Target, the bacterial phosphocarrier protein HPr of the phosphotransferase system: MDNSTHTLEKTVSIVNELGLHARAAAKLAAVAGRASGGAWLISNRQAVDATSVIDILTLACSRGMTVTLKVDSAADSHILEEMAVLVNNGFGE

Starting design, a 92-residue minibinder: SDEEDVFEEILREMRKIFDKNMRIIAEANDGDSDDVIDELIELVEKFVKKFLEIRKNVDDEDDFEYEMREVFREFVEEVREFMRRFLRRRRR

Folding the sequences together gives this model.
């Protein structure tokens, strides 16, 4: 059985002026850290641990870029949704 | 590649330093650590940008490793000075 019962990844766009800078990275990592399983941020075929501020910063995601958010467990589908909302709202900026 | 190995080693060491000092800040402070944590994250971002610039611009393997390690040494020193000032203020 694949993802037919739950969504485990979402593709979203970076909309805030500064992109995934320090404060945005910290906010994303905090949400991702509440996942019970793995949480990932994917850009340009490179996947990083979304719970790691440093790893998020290495992707250098700027406004206008598309990224994919992913969780390993269906139990974390609500965390995936929170991460997507955070990105879609421009990290409150 | 050898450059990718050096880059990954540097990131791994940065994560260790970051995690250690975040823990020290949290244990040494009870209410205003958020500002200090933000300052540390901004310091880390400054250096992540420097490492990414080296990866983008430096093609020679020996120059790449030299520049990465020199900037990492600077990172370690700046974090040490940052933490020294933070801990000195808290231990009065």

The site on HPr is mostly helical, with Ala22, Arg23 and Ala26 in one stretch and Val53, Ile54, Asp55, Leu57 and Thr58 in another. His21, Ser52 and Ala60 lie in adjoining loops, and Gln46 in a strand. The binder faces it with Leu11, Arg15 and Phe18 on helix 1 and Ile41, Val44, Glu45, Val48 and Leu52 on helix 2. All structures here are models, and every outcome is predicted from them, not measured. Substitutions are always in the binder, and each mutant is built on and compared with the incumbent, the best design so far.

Val48→Leu + Leu52→Tyr is predicted to destabilize the complex severely. On helix 2, Val48 rests against HPr's Leu57 and Thr58, and Leu52 against Thr58. Both replacements are larger and may crowd this patch, but the mutant cannot be placed reliably on the target.

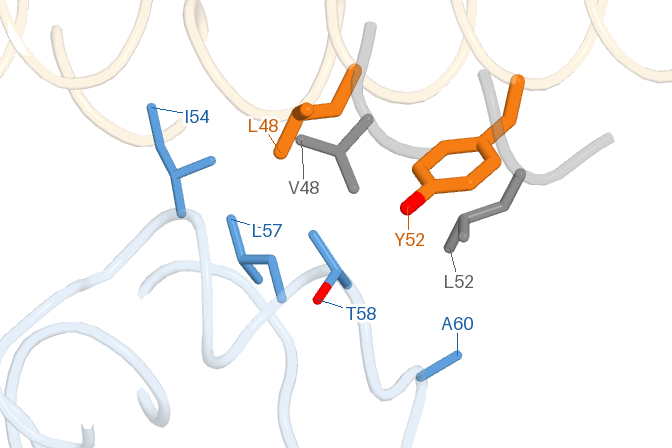
Val48→Leu + Leu52→Tyr near HPr's Ile54, Leu57, Thr58 and Ala60, with old side chains gray, new ones orange and target residues blue. In every panel, a dashed line is a polar contact in that particular model; the text follows the consensus of the predictions, so the two can differ.

Leu11→Ala + Phe18→Leu ranks worse. Ala11 loses the contact with the target's Thr58 and only grazes Ile54. Leu18 still meets HPr's Val53 and Ile54, and the binder's Met14 now joins in at Ile54. Two smaller side chains on helix 1 probably cover this nonpolar surface less fully.

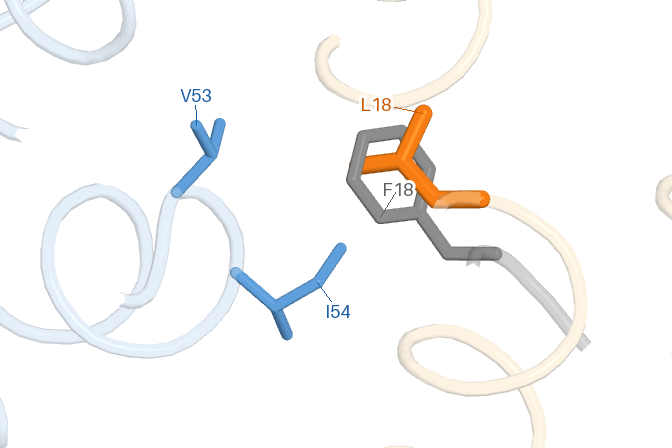
Phe18→Leu beside HPr's Val53 and Ile54.

Ile41→His + Val48→Tyr is predicted to be very damaging. The original aliphatic side chains cover HPr's Ala22 from position 41 and its Leu57 and Thr58 from position 48. Rings bearing polar groups may suit these surfaces poorly, though no dependable model of the complex emerges to show which matters.

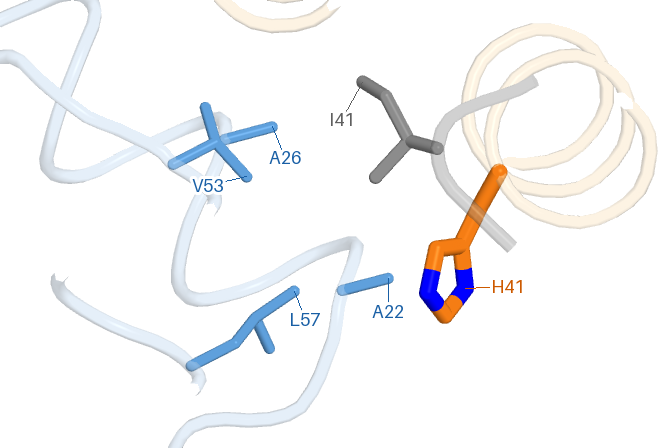
Ile41→His with HPr's Ala22, Ala26, Val53 and Leu57.

The mutant Ile41→Gly + Glu42→Arg ranks below the incumbent. Without a side chain, position 41 retains only a faint contact with the target's Ala22, while Arg42 is as peripheral as the glutamate was. Lost nonpolar contact is a plausible cause, and glycine may also loosen helix 2.

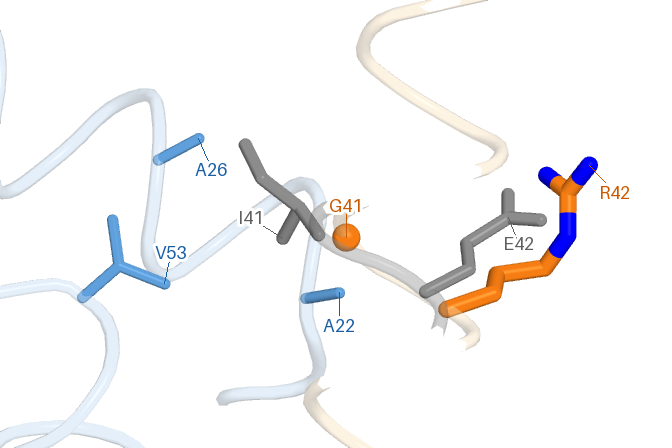
Ile41→Gly + Glu42→Arg near HPr's Ala22, Ala26 and Val53.

With Glu45→Asp + Arg55→Met, the ranking falls sharply and the binding mode becomes uncertain. Glu45 lies along HPr's His21, Ala22 and Leu57 and hydrogen bonds to the Ala22 backbone, whereas the binder's Arg55 merely brushes Thr58. Aspartate keeps the charge but is one methylene shorter, so it may fall short of that backbone.

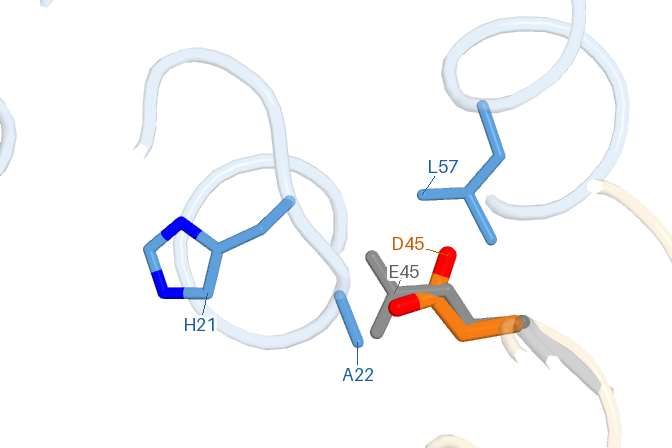
Glu45→Asp beside HPr's His21, Ala22 and Leu57.

Leu11→Asn + Arg15→Phe ranks far worse, and the model settles on no trustworthy arrangement. Arg15 normally leans on the target's Ile54 and forms a salt bridge with its Asp55, which phenylalanine cannot do. Asn11 also puts a polar amide where leucine covered HPr's Thr58. Either loss could contribute.

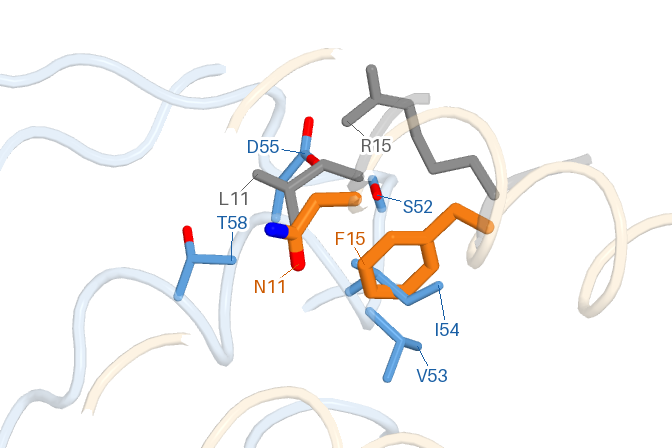
Leu11→Asn + Arg15→Phe, overlaid on the earlier design's pose, with HPr's Ile54, Asp55 and Thr58.

Arg15→Tyr + Arg55→Leu is predicted to be strongly destabilizing. Tyrosine can donate a hydrogen bond but has no positive charge to offer HPr's Asp55. The mutant's placement is unresolved, yet the binder's Arg55 had so little target contact that position 15 is the likelier cause.

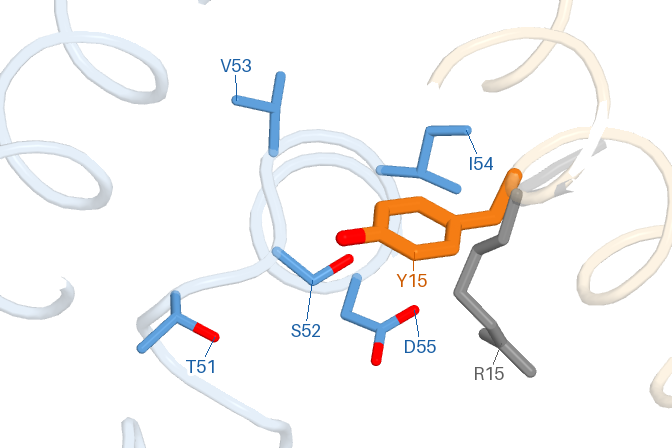
Arg15→Tyr, overlaid on the earlier design's pose, with HPr's Ser52, Val53, Ile54 and Asp55.

Ile41→Phe + Val48→Met is predicted to be tolerated, ranking about level with the incumbent. Phe41 extends from HPr's Ala22 to Arg23 and Ala26, and Met48 adds Ile54 to its contacts with Leu57 and Thr58. The binder's Met14 also gains Ile54, while its Glu45 loses Leu57. Both positions can apparently accept larger nonpolar side chains, but with no net gain the pair is not kept.

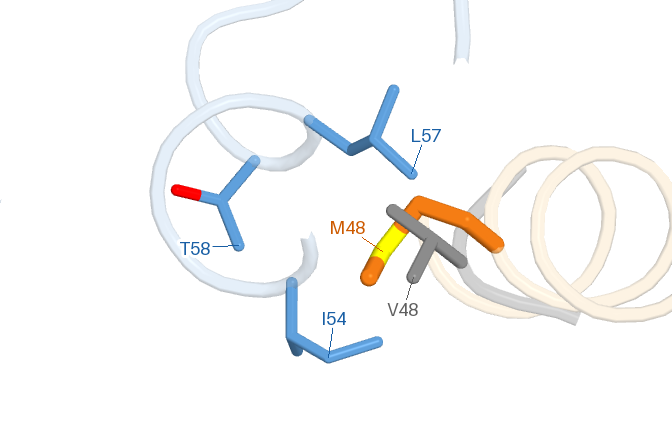
Val48→Met among HPr's Ile54, Leu57 and Thr58.

Glu42→Arg + Leu52→Tyr ranks much worse and yields no credible bound structure. Arg42 was compatible with a defined complex in an earlier mutant, whereas both mutants with Tyr52 lack one. This suggests that tyrosine fits badly where leucine meets the target's Thr58.

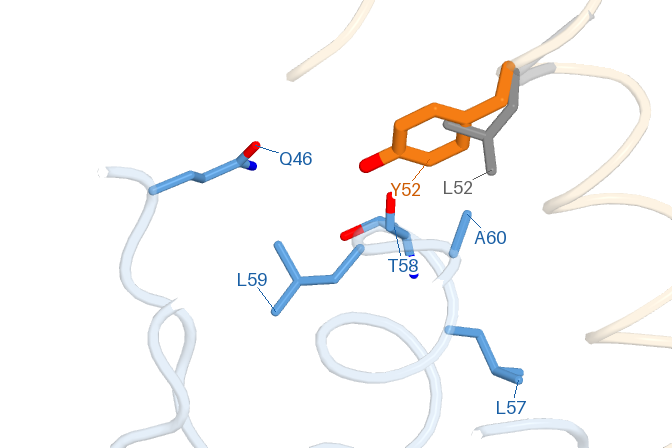
Leu52→Tyr, overlaid on the earlier design's pose, with HPr's Gln46, Leu57, Thr58 and Ala60.

Arg15→Ala + Ile41→Phe is predicted to destabilize the complex. Phe41 again spans HPr's Ala22, Arg23 and Ala26, and the binder's Glu45 again loses Leu57. Ala15 still touches the target's Ile54 but gives up the salt bridge to Asp55. Since Phe41 was tolerated alongside Met48, the missing charge pair is the stronger suspect.

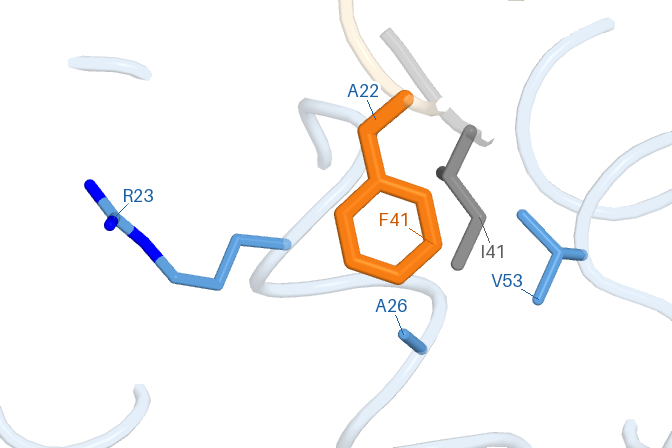
Ile41→Phe with HPr's Ala22, Arg23, Ala26 and Val53.

Ile41→Val + Glu45→Tyr ranks worse. Val41 keeps the contact with HPr's Ala22, and the binder's Glu42 now reaches that residue too. Tyr45 covers the target's His21, Ala22 and Leu57 as glutamate did, but the hydrogen bond to the Ala22 backbone disappears. Covering the same surface may not make up for that bond.

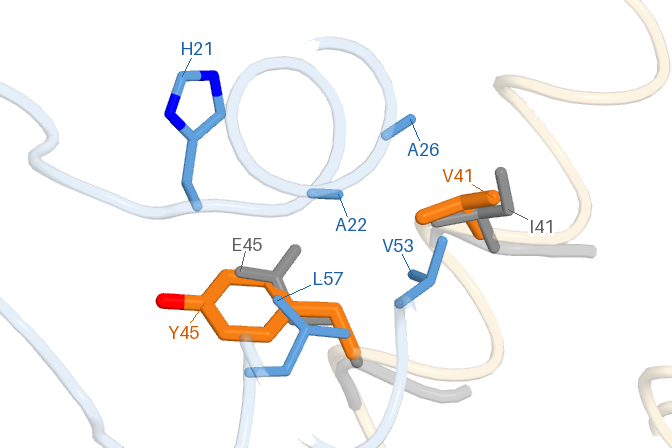
Ile41→Val + Glu45→Tyr near HPr's His21, Ala22, Ala26 and Leu57.

The prediction for Arg15→Gln + Ile41→Glu is damaging. Gln15 trades the salt bridge with HPr's Asp55 for hydrogen bonds to Ser52 and the backbone of Val53 and Ile54. Glu41 only skims the target's Ala22, Arg23 and Ala26, and the binder's Leu11 gains Ile54 as Phe18 loses it. The new hydrogen bonds seem insufficient to offset the lost charge pair and thinner nonpolar contact.

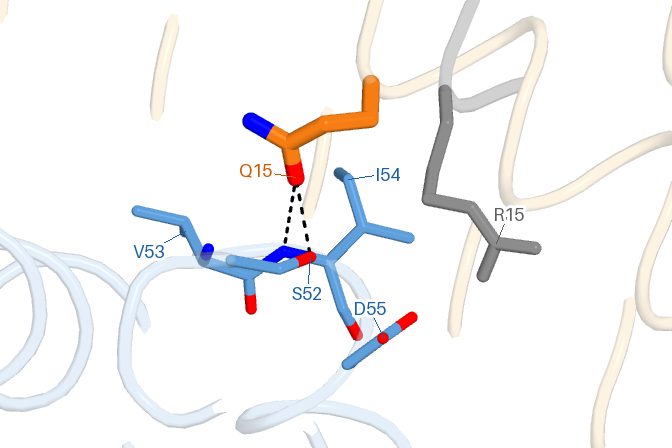
Arg15→Gln beside HPr's Ser52, Val53, Ile54 and Asp55.

Leu11→Arg + Val48→Glu ranks far below the incumbent. Both substitutions put charges where hydrocarbon met the target, at Thr58 for position 11 and at Leu57 and Thr58 for position 48. Burying charges there would be costly, although the model is too uncertain to show new contacts.

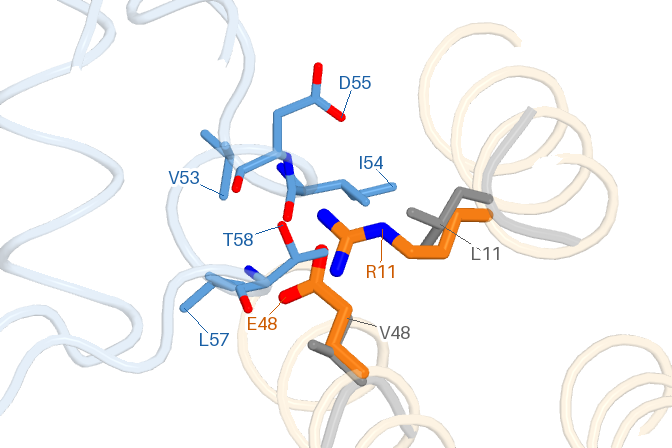
Leu11→Arg + Val48→Glu, overlaid on the earlier design's pose, with HPr's Ile54, Asp55, Leu57 and Thr58.

Phe7→Trp + Glu67→Arg is predicted to stabilize the complex and becomes the incumbent. Phe7, early in helix 1, has no consistent contact with HPr, but the larger indole reaches Thr58. Position 67 on helix 3 stays clear of the target. The extended interface points to Trp7, though an indirect effect of the charge reversal cannot be excluded.

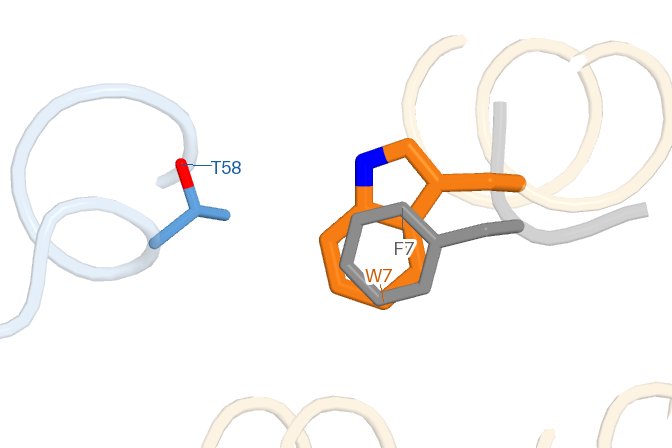
Phe7→Trp beside HPr's Thr58.

Asp2→Lys + Glu39→Asp leaves the ranking essentially unchanged and is not kept. Neither position, on helix 1 and helix 2 respectively, engages HPr before or after. The binder's Leu11 slips away from the target's Thr58, without an evident penalty.

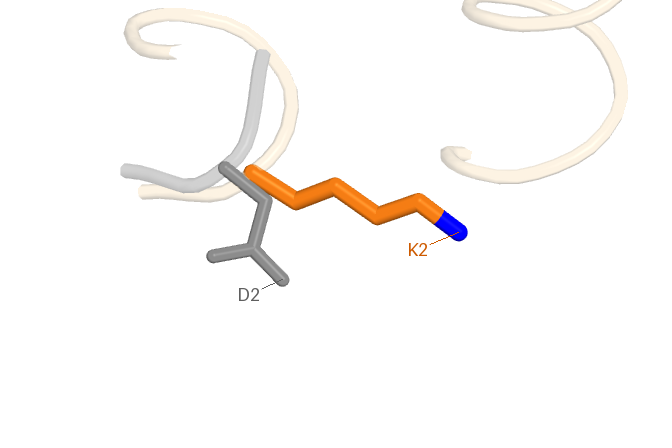
Asp2→Lys, with no target residue close enough to be drawn.

Val48→Glu + Arg55→Pro is predicted to destabilize the complex greatly, leaving its geometry undetermined. Glu48 again brings a carboxylate to the spot facing HPr's Leu57 and Thr58. The binder's Arg55 makes no lasting target contact in the incumbent, but proline could distort helix 2, so both substitutions may be harmful.

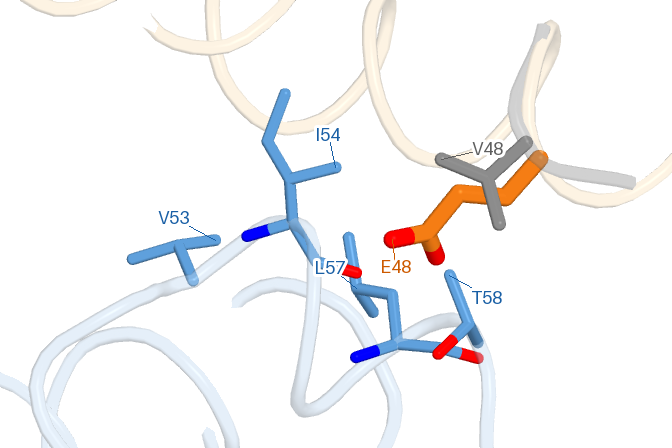
Val48→Glu, overlaid on the earlier design's pose, with HPr's Val53, Ile54, Leu57 and Thr58.

Met14→Ile + Asp38→Pro is predicted to be neutral, so the incumbent stays. On helix 1, Ile14 sits more firmly against HPr's Ile54 than methionine did, while Leu11 loses Thr58. On helix 2, Pro38 removes the incumbent's salt bridge to the target's Arg23. Gain and loss may cancel, or each may matter little.

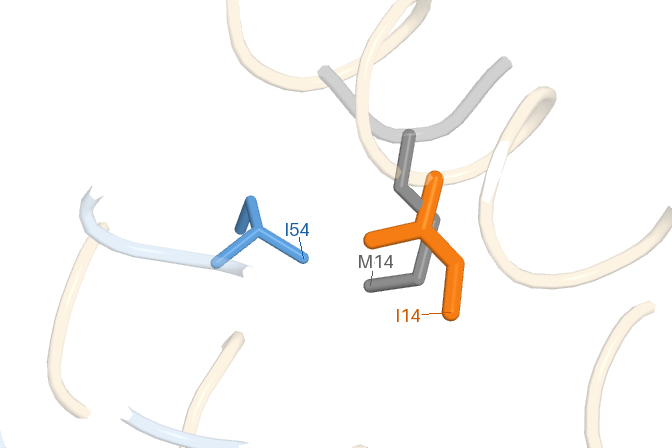
Met14→Ile against HPr's Ile54.

Ile41→Leu + Val44→Gly ranks better and is carried forward as the incumbent. Position 41 shifts its contact from HPr's Ala22 to Ala26. Gly44 all but gives up the target's Ile54, which the binder's Val48 now meets. Removing the valine side chain may let helix 2 settle differently around Ile54, but neither substitution is tested alone.

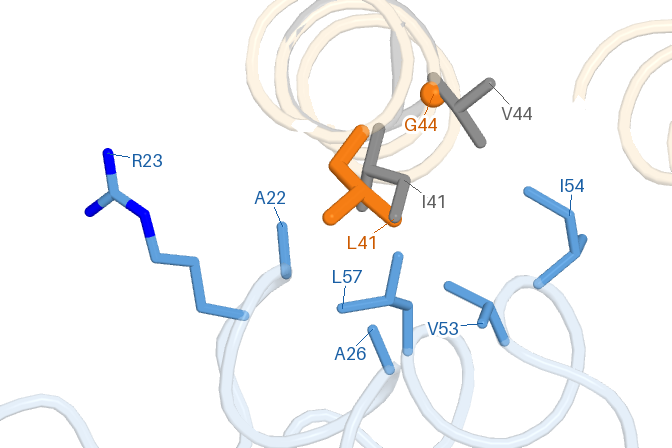
Ile41→Leu + Val44→Gly near HPr's Ala22, Ala26, Ile54 and Leu57.

Gly31→Pro + Val79→Ala makes no appreciable difference to the ranking and is not adopted. Position 31 is in a loop and position 79 on helix 3, and both remain away from HPr, which probably explains why the pair is tolerated.

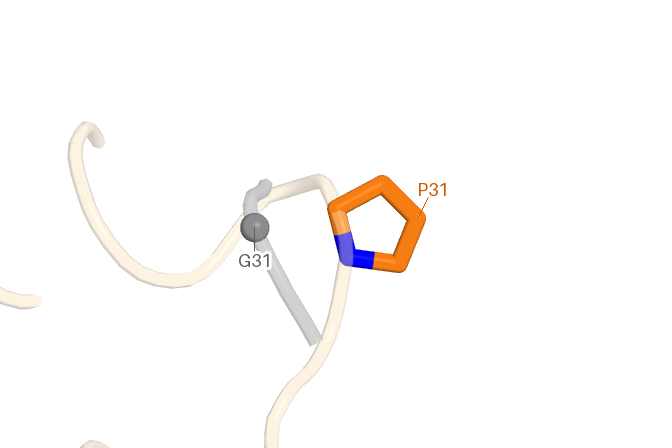
Gly31→Pro, with the old binder overlaid on the new pose and no target residue near enough to be drawn.

The best design overall carries Phe7→Trp + Ile41→Leu + Val44→Gly + Glu67→Arg. It ranks far better than the start, and its interface is predicted with confidence.

Final sequence: SDEEDVWEEILREMRKIFDKNMRIIAEANDGDSDDVIDELLELGEKFVKKFLEIRKNVDDEDDFEYRMREVFREFVEEVREFMRRFLRRRRR

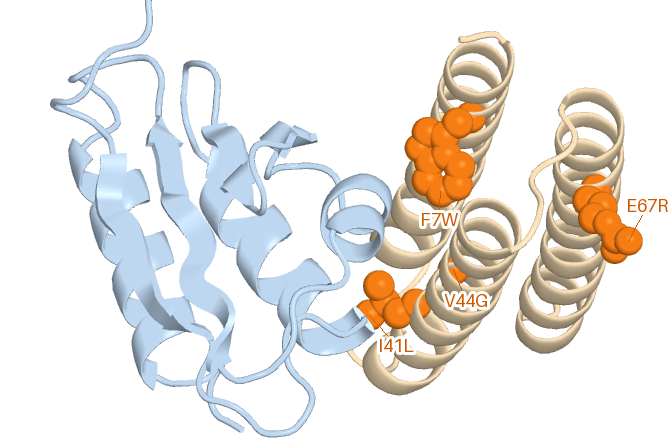
The whole final complex, with HPr pale blue, the binder pale orange and side chains that differ from the start as orange spheres.

The predictions favor a binder that surrounds HPr's Val53, Ile54, Leu57 and Thr58 with nonpolar side chains. Trp7, Leu11 and Leu52 meet Thr58, Met14 and Phe18 meet Ile54, Phe18 also covers Val53, and Val48 spans Ile54, Leu57 and Thr58. Position 48 appears to accept methionine as well. Beside the target's Ala22 and Ala26, position 41 does best with a sizeable hydrophobic residue, and the preferred combination is Leu41 with Gly44.

The models also favor a long, positive Arg15 paired with HPr's Asp55, and a Glu45 long enough to hydrogen bond to the backbone of HPr's Ala22. Every mutant replacing either ranks worse, although each carries a second substitution. The salt bridge from the binder's Asp38 to the target's Arg23 looks more dispensable. On the same paired evidence, the predictions argue against charged or polar residues at binder positions 11, 41 and 48, tyrosine at 48 or 52, and shrinking Leu11 and Phe18 together.